The antibody Fv in this tutorial covers a surface of serine O-acetyltransferase from Brevibacillus that is made mostly of loops, with a few strand residues alongside. The patch mixes charged side chains with small polar and nonpolar ones. Nothing here has been measured in a laboratory: both the structures and the effect of each substitution come from computation.

The target sequence is: MLNLLTVIRNNFTIAPQIVNAKKVIELLEYDLNMTPEELALHIYIIQRKIIDCFGESNSKELLQVLSYIQRMYTQVEIYYSAEIGNNLRLIHGLGTVIGARVEIRDNVTIYQNVTLGDKGDGSRRRPRIEDNVTIFAGSKVLGGITIGANSIIGANSVVLDSFPENSIIAGSPARLISTTRK

The starting Fv is: VH: EVQLVESGGALVQPGRSLRLSCAASGFTFGDYTMHWVRQAPGKGLEWVSGINDDGDTLGYADSVKGRFTISRDNAKNSLYLQVNSLRAEDTALYYCVKAFLIFFSSGSSVNLFHYWGQGTLVTVSS VL: DIVMTQFPLSLPVTPGEPASISCRSSQSLLVSNGKSVLDWYLQKPGQSPQLLIYLAKNRYSGVPDRFSGSGSGTDFTLKISRVEAEDVGVYYCMQSLEPPTFGQGTRLEIK

Folding the sequences together gives this model.
Amino acid sequence: MLNLLTVIRNNFTIAPQIVNAKKVIELLEYDLNMTPEELALHIYIIQRKIIDCFGESNSKELLQVLSYIQRMYTQVEIYYSAEIGNNLRLIHGLGTVIGARVEIRDNVTIYQNVTLGDKGDGSRRRPRIEDNVTIFAGSKVLGGITIGANSIIGANSVVLDSFPENSIIAGSPARLISTTRK
Amino acid sequence: EVQLVESGGALVQPGRSLRLSCAASGFTFGDYTMHWVRQAPGKGLEWVSGINDDGDTLGYADSVKGRFTISRDNAKNSLYLQVNSLRAEDTALYYCVKAFLIFFSSGSSVNLFHYWGQGTLVTVSS
Amino acid sequence: DIVMTQFPLSLPVTPGEPASISCRSSQSLLVSNGKSVLDWYLQKPGQSPQLLIYLAKNRYSGVPDRFSGSGSGTDFTLKISRVEAEDVGVYYCMQSLEPPTFGQGTRLEIK
Repeated sequence: MLNLLTVIRNNFTIAPQIVNAKKVIELLEYDLNMTPEELALHIYIIQRKIIDCFGESNSKELLQVLSYIQRMYTQVEIYYSAEIGNNLRLIHGLGTVIGARVEIRDNVTIYQNVTLGDKGDGSRRRPRIEDNVTIFAGSKVLGGITIGANSIIGANSVVLDSFPENSIIAGSPARLISTTRK
Repeated sequence: EVQLVESGGALVQPGRSLRLSCAASGFTFGDYTMHWVRQAPGKGLEWVSGINDDGDTLGYADSVKGRFTISRDNAKNSLYLQVNSLRAEDTALYYCVKAFLIFFSSGSSVNLFHYWGQGTLVTVSS
Repeated sequence: DIVMTQFPLSLPVTPGEPASISCRSSQSLLVSNGKSVLDWYLQKPGQSPQLLIYLAKNRYSGVPDRFSGSGSGTDFTLKISRVEAEDVGVYYCMQSLEPPTFGQGTRLEIK
């Protein structure tokens, strides 16, 4: 097992504004018993706390090192600028990317190999995922769109349009297949 | 449960003003575009005004431009319509409407009027 | 403004029979992705309008599958395969390009 403390020491100079390196190490060592997807989310939470306490501009190097550790150890990327609500469930997690400024509400479930991000068209707009949405493996949700509450995105879908609540969505490009309510 | 409850409708004389309110609950109000739609007694539906989620983009029907002002207070989960210089033809049931925005790749968006309140009645008579 | 014209304006039907309501726009409602921005609403007696169909052909959540929408560009149709007593009310088409405008309404009644 690779010691995360050694990785931090080799790749990062601890900023004086952080309580001390021991506190950061203590949090990471405690969390090494987590699954990879749990660790990925926990690193995101630590990054948000660092921003809250010290500001993003003052914490750039530490935030970048933590992002590198997250990618290398978990194979999950969660950009610290994403806005994530309560009870996010990452199932398997491998290859999932939650991009910068993506908005995720409460009780969302995301499977492996999912991408939430921009369309690569130069737009800075990002997806918003509302409450209780489930995104199955391999799906790409791209652009400044909203996926309404309680919706389900079927596996390997390419979602480029918004869909209202209670939508069952699938395909490449994705379309409405049915609804979750009668 | 999404609820939209309108208030402020009354019987008033021409030329007077009213402030219509809509109290929203059951959803994150500040995330959604909101609208007013009216229906004169025995008549069809007419869109009146719309306001985007943060309140910086407003729209008005030509029949109410310059007389009506839409606003919102996201901290209070409330939508407002200030209706000034009222005329007999403004007599209608005024609905508060929650929209879901559908974005297209062209950059345009459209409103899906998926939740409506019960309406508040404005009657303008001399 | 885009004018929406519905016909018929009054539609008496026998329960169990099909019904068809037409809506025509004064301008094309096609957007660049090939979709038509045309929605259908039902206002039952004494109730607020409720969404039935969006983007010409998609059923909204909770809408029975006896309702279907079709058409593109300027000509649109709402069909009810078998009318039930609960389907009574006024049906409106609406375009939501700016500014939103409604058709005049089609009153569906039981004979």

Residues are numbered sequentially along each chain, without an antibody numbering scheme. Binder residues are marked heavy-chain or light-chain. Each variant is compared with the parent, meaning the best design so far.

Heavy-chain L112, in CDR-H3, rests against target P164. What happens with L112R?

Prediction: Affinity decreases sharply, and the calculation cannot place the variant reliably on the target. Leucine against proline is a nonpolar contact, and a long, charged arginine is probably a poor replacement in that setting.

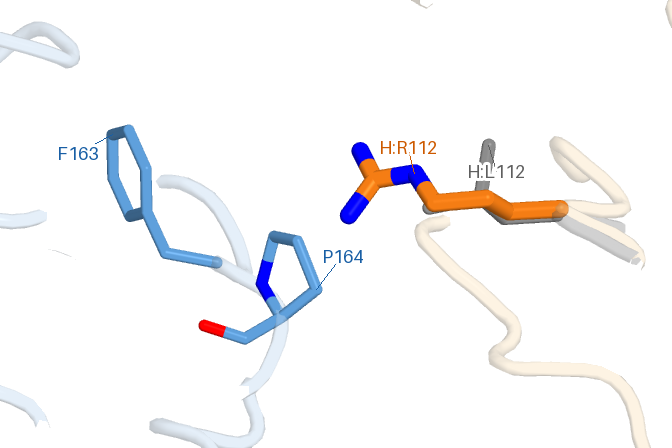
Heavy-chain L112R, overlaid on the parent's pose near target F163 and P164, with the old side chain gray, the new one orange and target residues blue. Here and below, any dashes link polar atoms that lie close in one sampled model; a bond that most other predictions lack is treated as absent in the text.

What if the same leucine beside target P164 becomes its isomer, in heavy-chain L112I?

Prediction: This too is expected to hurt badly, leaving no dependable binding pose. Charge cannot be the whole story at this position. Isoleucine branches closer to the backbone than leucine does, so the two results together suggest a need for leucine's particular shape.

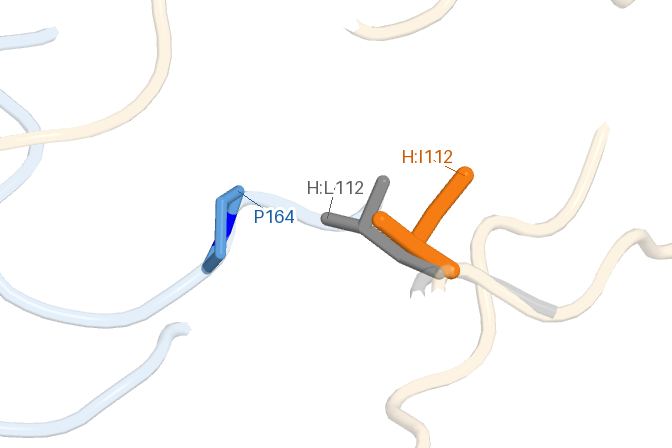
Heavy-chain L112I, overlaid on the parent's pose beside target P164.

Heavy-chain F100, also in CDR-H3, lies against target T146, G148, S162, F163 and P164. How does F100Q fare?

Prediction: It is strongly disfavored by the calculation, which finds no convincing arrangement for the complex. A flexible, polar glutamine presumably cannot replace the broad, flat ring that bridges these parts of the target.

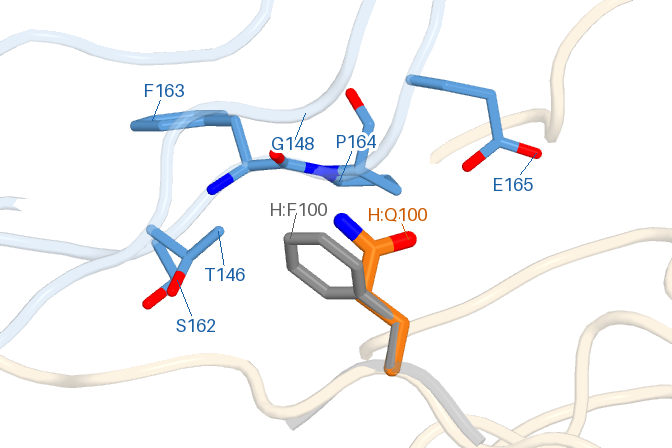
Heavy-chain F100Q, overlaid on the parent's pose among target T146, G148 and S162 through E165.

Next door, heavy-chain L101 only grazes target S162. What does the larger ring of L101Y do?

Prediction: It is predicted to impair binding severely, and the pose becomes uncertain. So faint an original contact does not explain the loss. The leucine may help shape CDR-H3 itself.

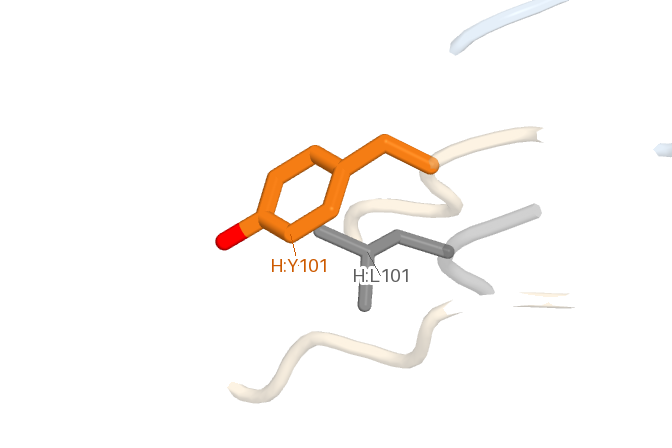
Heavy-chain L101Y, with no target residue near enough to be drawn.

Heavy-chain F100Y keeps the ring that sits on target T146, G148 and S162 through P164, and adds a hydroxyl. What is the effect?

Prediction: The variant is expected to be a much weaker binder, again without a trustworthy pose. Being aromatic is evidently not enough. The site may lack either room or a hydrogen-bond partner for the extra polar group.

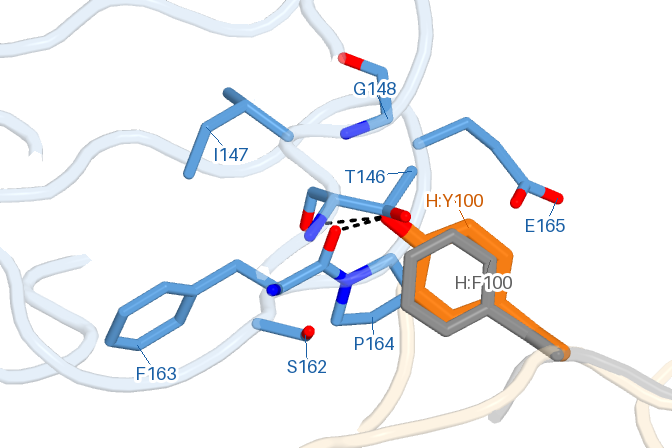
Heavy-chain F100Y with target T146 through G148 and S162 through E165.

Heavy-chain I102, in CDR-H3, makes only marginal contact with target S162. What follows from I102M?

Prediction: Affinity increases greatly, and this variant becomes the parent. The methionine settles against target S162, and heavy-chain F104 gains a contact with target D161. An unbranched, flexible side chain probably reaches the surface more easily and lets the neighboring part of the loop lie closer.

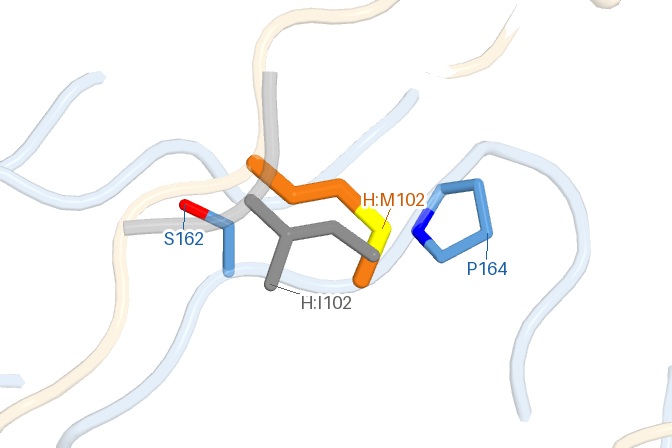
Heavy-chain I102M beside target S162 and P164.

In CDR-H1, heavy-chain D31 forms salt bridges with target R105 and R128, and it also meets R128 through packing and a backbone hydrogen bond. How does D31N compare?

Prediction: The substitution is expected to hurt a great deal, and no reliable complex emerges. Asparagine is nearly the same size as aspartate but neutral, which points to the negative charge as the feature these arginines need.

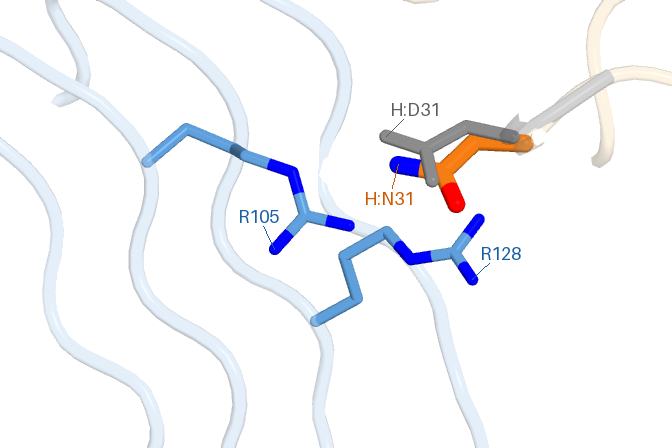
Heavy-chain D31N, overlaid on the parent's pose near target R105 and R128.

Its neighbor, heavy-chain Y32, lies against target E130 and hydrogen-bonds to it. What about Y32I?

Prediction: The calculation disfavors it, though less severely than D31N. The isoleucine keeps no consistent contact with the target. It is shorter than tyrosine and has no hydroxyl, so it likely gives up both the reach and the hydrogen bond to the glutamate.

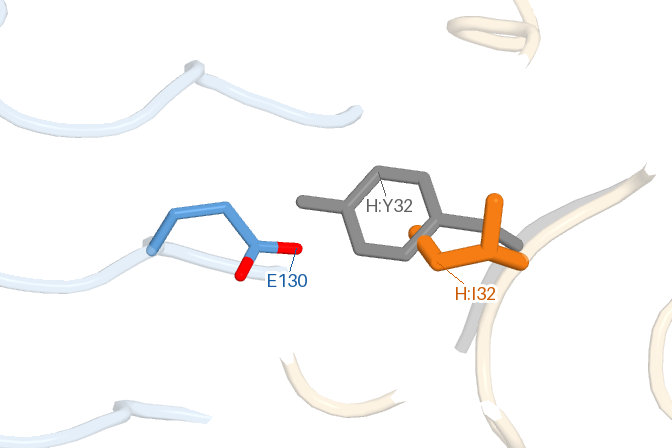
Heavy-chain Y32I and target E130.

Light-chain S61, in CDR-L2, hydrogen-bonds to target N166 and touches both N166 and T179. What does removing its hydroxyl with S61A do?

Prediction: Affinity is essentially unchanged, and the parent keeps its serine. Alanine loses the hydrogen bond but still touches both target residues. That bond seems to contribute little, perhaps because water can satisfy the same groups.

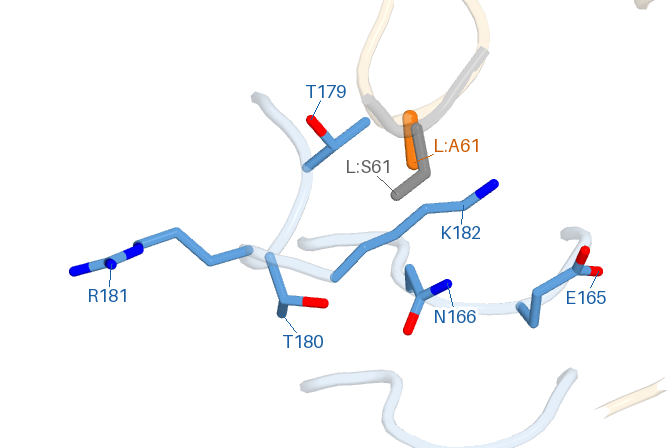
Light-chain S61A with target E165, N166 and T179 through K182.

In the current parent, heavy-chain F100 contacts target T146, G148, F163 and P164. How does the nonpolar substitution F100L perform?

Prediction: It is predicted to impair binding heavily, with no well-defined pose. Glutamine, tyrosine and leucine have now all been disfavored here. The simplest inference is that the site needs phenylalanine's combination of size, flatness and a wholly nonpolar ring.

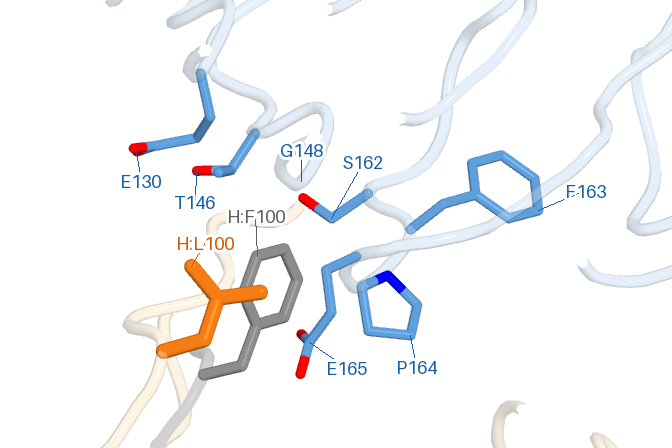
Heavy-chain F100L with target E130, T146, G148 and S162 through E165.

Light-chain Y60, in CDR-L2, lies along target E165 and hydrogen-bonds to it. What happens when Y60R puts a positive charge there?

Prediction: Affinity decreases steeply, and the calculation no longer settles on a pose. Arginine can in principle pair with glutamate, but opposite charges do not guarantee a fit. The rigid tyrosine probably supplies packing and a well-placed hydroxyl that a flexible side chain cannot reproduce.

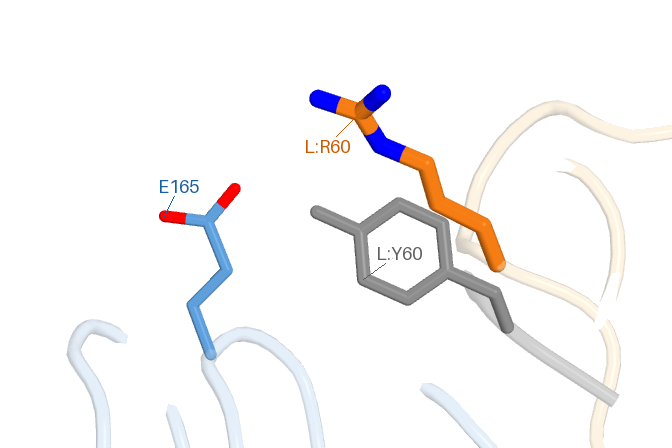
Light-chain Y60R next to target E165.

Heavy-chain F103, in CDR-H3, contacts target R125, G144 and I145, while its backbone hydrogen-bonds to target S162. What comes of the smaller side chain in F103V?

Prediction: The substitution is expected to help, and it joins I102M in the new parent. Valine keeps the contact with I145 and the backbone bonds to S162 but no longer reaches R125 or G144. Elsewhere, light-chain K35 loses its salt bridge to target D161, and heavy-chain D31 comes near the like-charged target E103. These shifts do not explain the gain. One possibility is that valine, which favors an extended backbone, supports the pairing with S162.

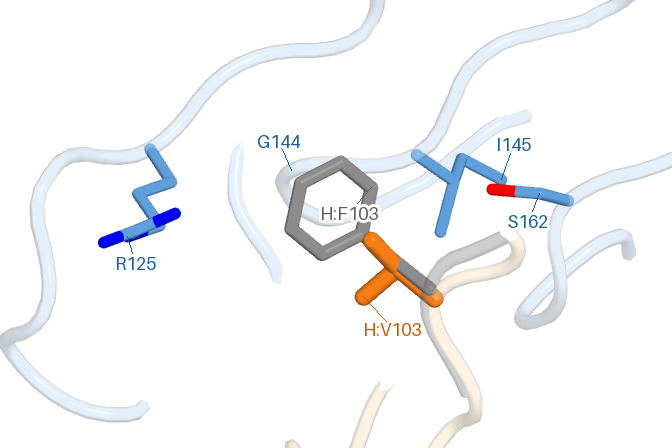
Heavy-chain F103V with target R125, G144, I145 and S162.

Heavy-chain F104 rests on target D161. How does F104Y change matters?

Prediction: This variant is expected to be a far weaker binder. The tyrosine still rests on D161, so the contacts offer no clear reason. Its hydroxyl may cost something to shield from water, since it gains no hydrogen bond to the target in return.

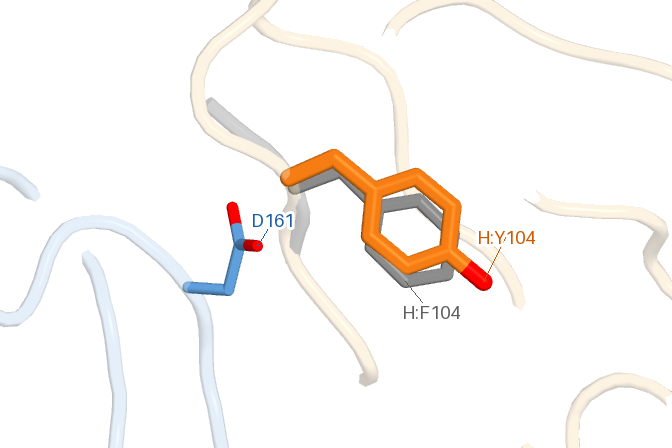
Heavy-chain F104Y against target D161.

Light-chain N58, in CDR-L2, touches L176 on a target strand. What does N58Y bring?

Prediction: The calculation finds little difference, and the substitution is not carried forward. Tyrosine touches L176 as asparagine does, while heavy-chain D31 comes near the like-charged target E130. Since such different side chains fare alike, this position appears fairly permissive.

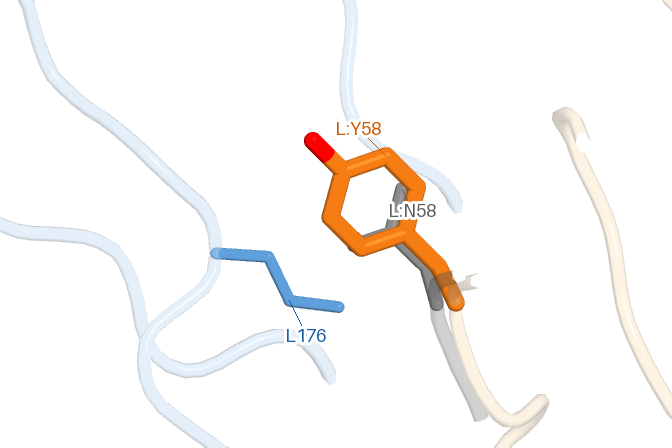
Light-chain N58Y beside target L176.

The best design overall carries heavy-chain I102M/F103V. It is predicted to bind much more strongly than the starting Fv, and its modelled interface is confident.

Its sequence is: VH: EVQLVESGGALVQPGRSLRLSCAASGFTFGDYTMHWVRQAPGKGLEWVSGINDDGDTLGYADSVKGRFTISRDNAKNSLYLQVNSLRAEDTALYYCVKAFLMVFSSGSSVNLFHYWGQGTLVTVSS VL: DIVMTQFPLSLPVTPGEPASISCRSSQSLLVSNGKSVLDWYLQKPGQSPQLLIYLAKNRYSGVPDRFSGSGSGTDFTLKISRVEAEDVGVYYCMQSLEPPTFGQGTRLEIK

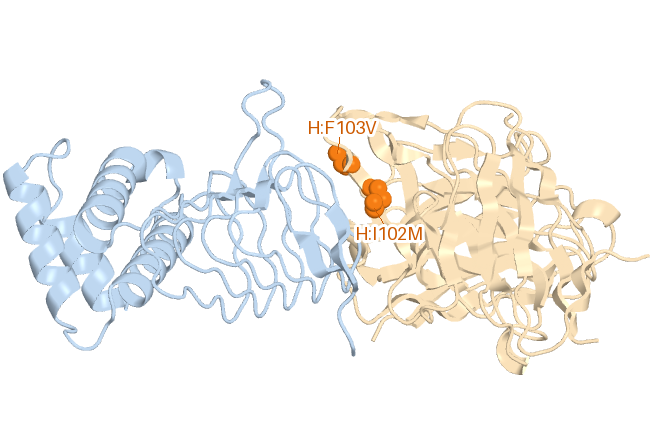
The whole final complex, with the target pale blue, the binder pale orange and the side chains that differ from the start as orange spheres.

The predictions favor a binder whose CDR-H3 fits closely along target L160 through P164. That means phenylalanine at heavy-chain 100, spanning target T146, G148 and S162 through P164, and leucine at heavy-chain 112 against P164. Along the same loop they favor heavy-chain L101, a flexible M102 on target S162, a compact V103 on target I145 with its backbone bonded to S162, and F104 on target D161. Heavy-chain S105 adds backbone hydrogen bonds to target K119 and D161, though it is untested.

Around this core, the calculations favor a negative charge at heavy-chain 31 for target R105 and R128, and tyrosines at heavy-chain 32 and light-chain 60 for target E130 and E165, respectively. Heavy-chain H114 and Y115, also untested, hydrogen-bond to E165 as well. Light-chain 58 and 61 tolerate the substitutions tried.

The predictions argue against neutralizing heavy-chain D31, adding hydroxyls to heavy-chain F100 or F104, and placing arginine at heavy-chain 112 or light-chain 60. Even swapping one nonpolar side chain for another is disfavored at heavy-chain 100 and 112, where exact shape seems to count.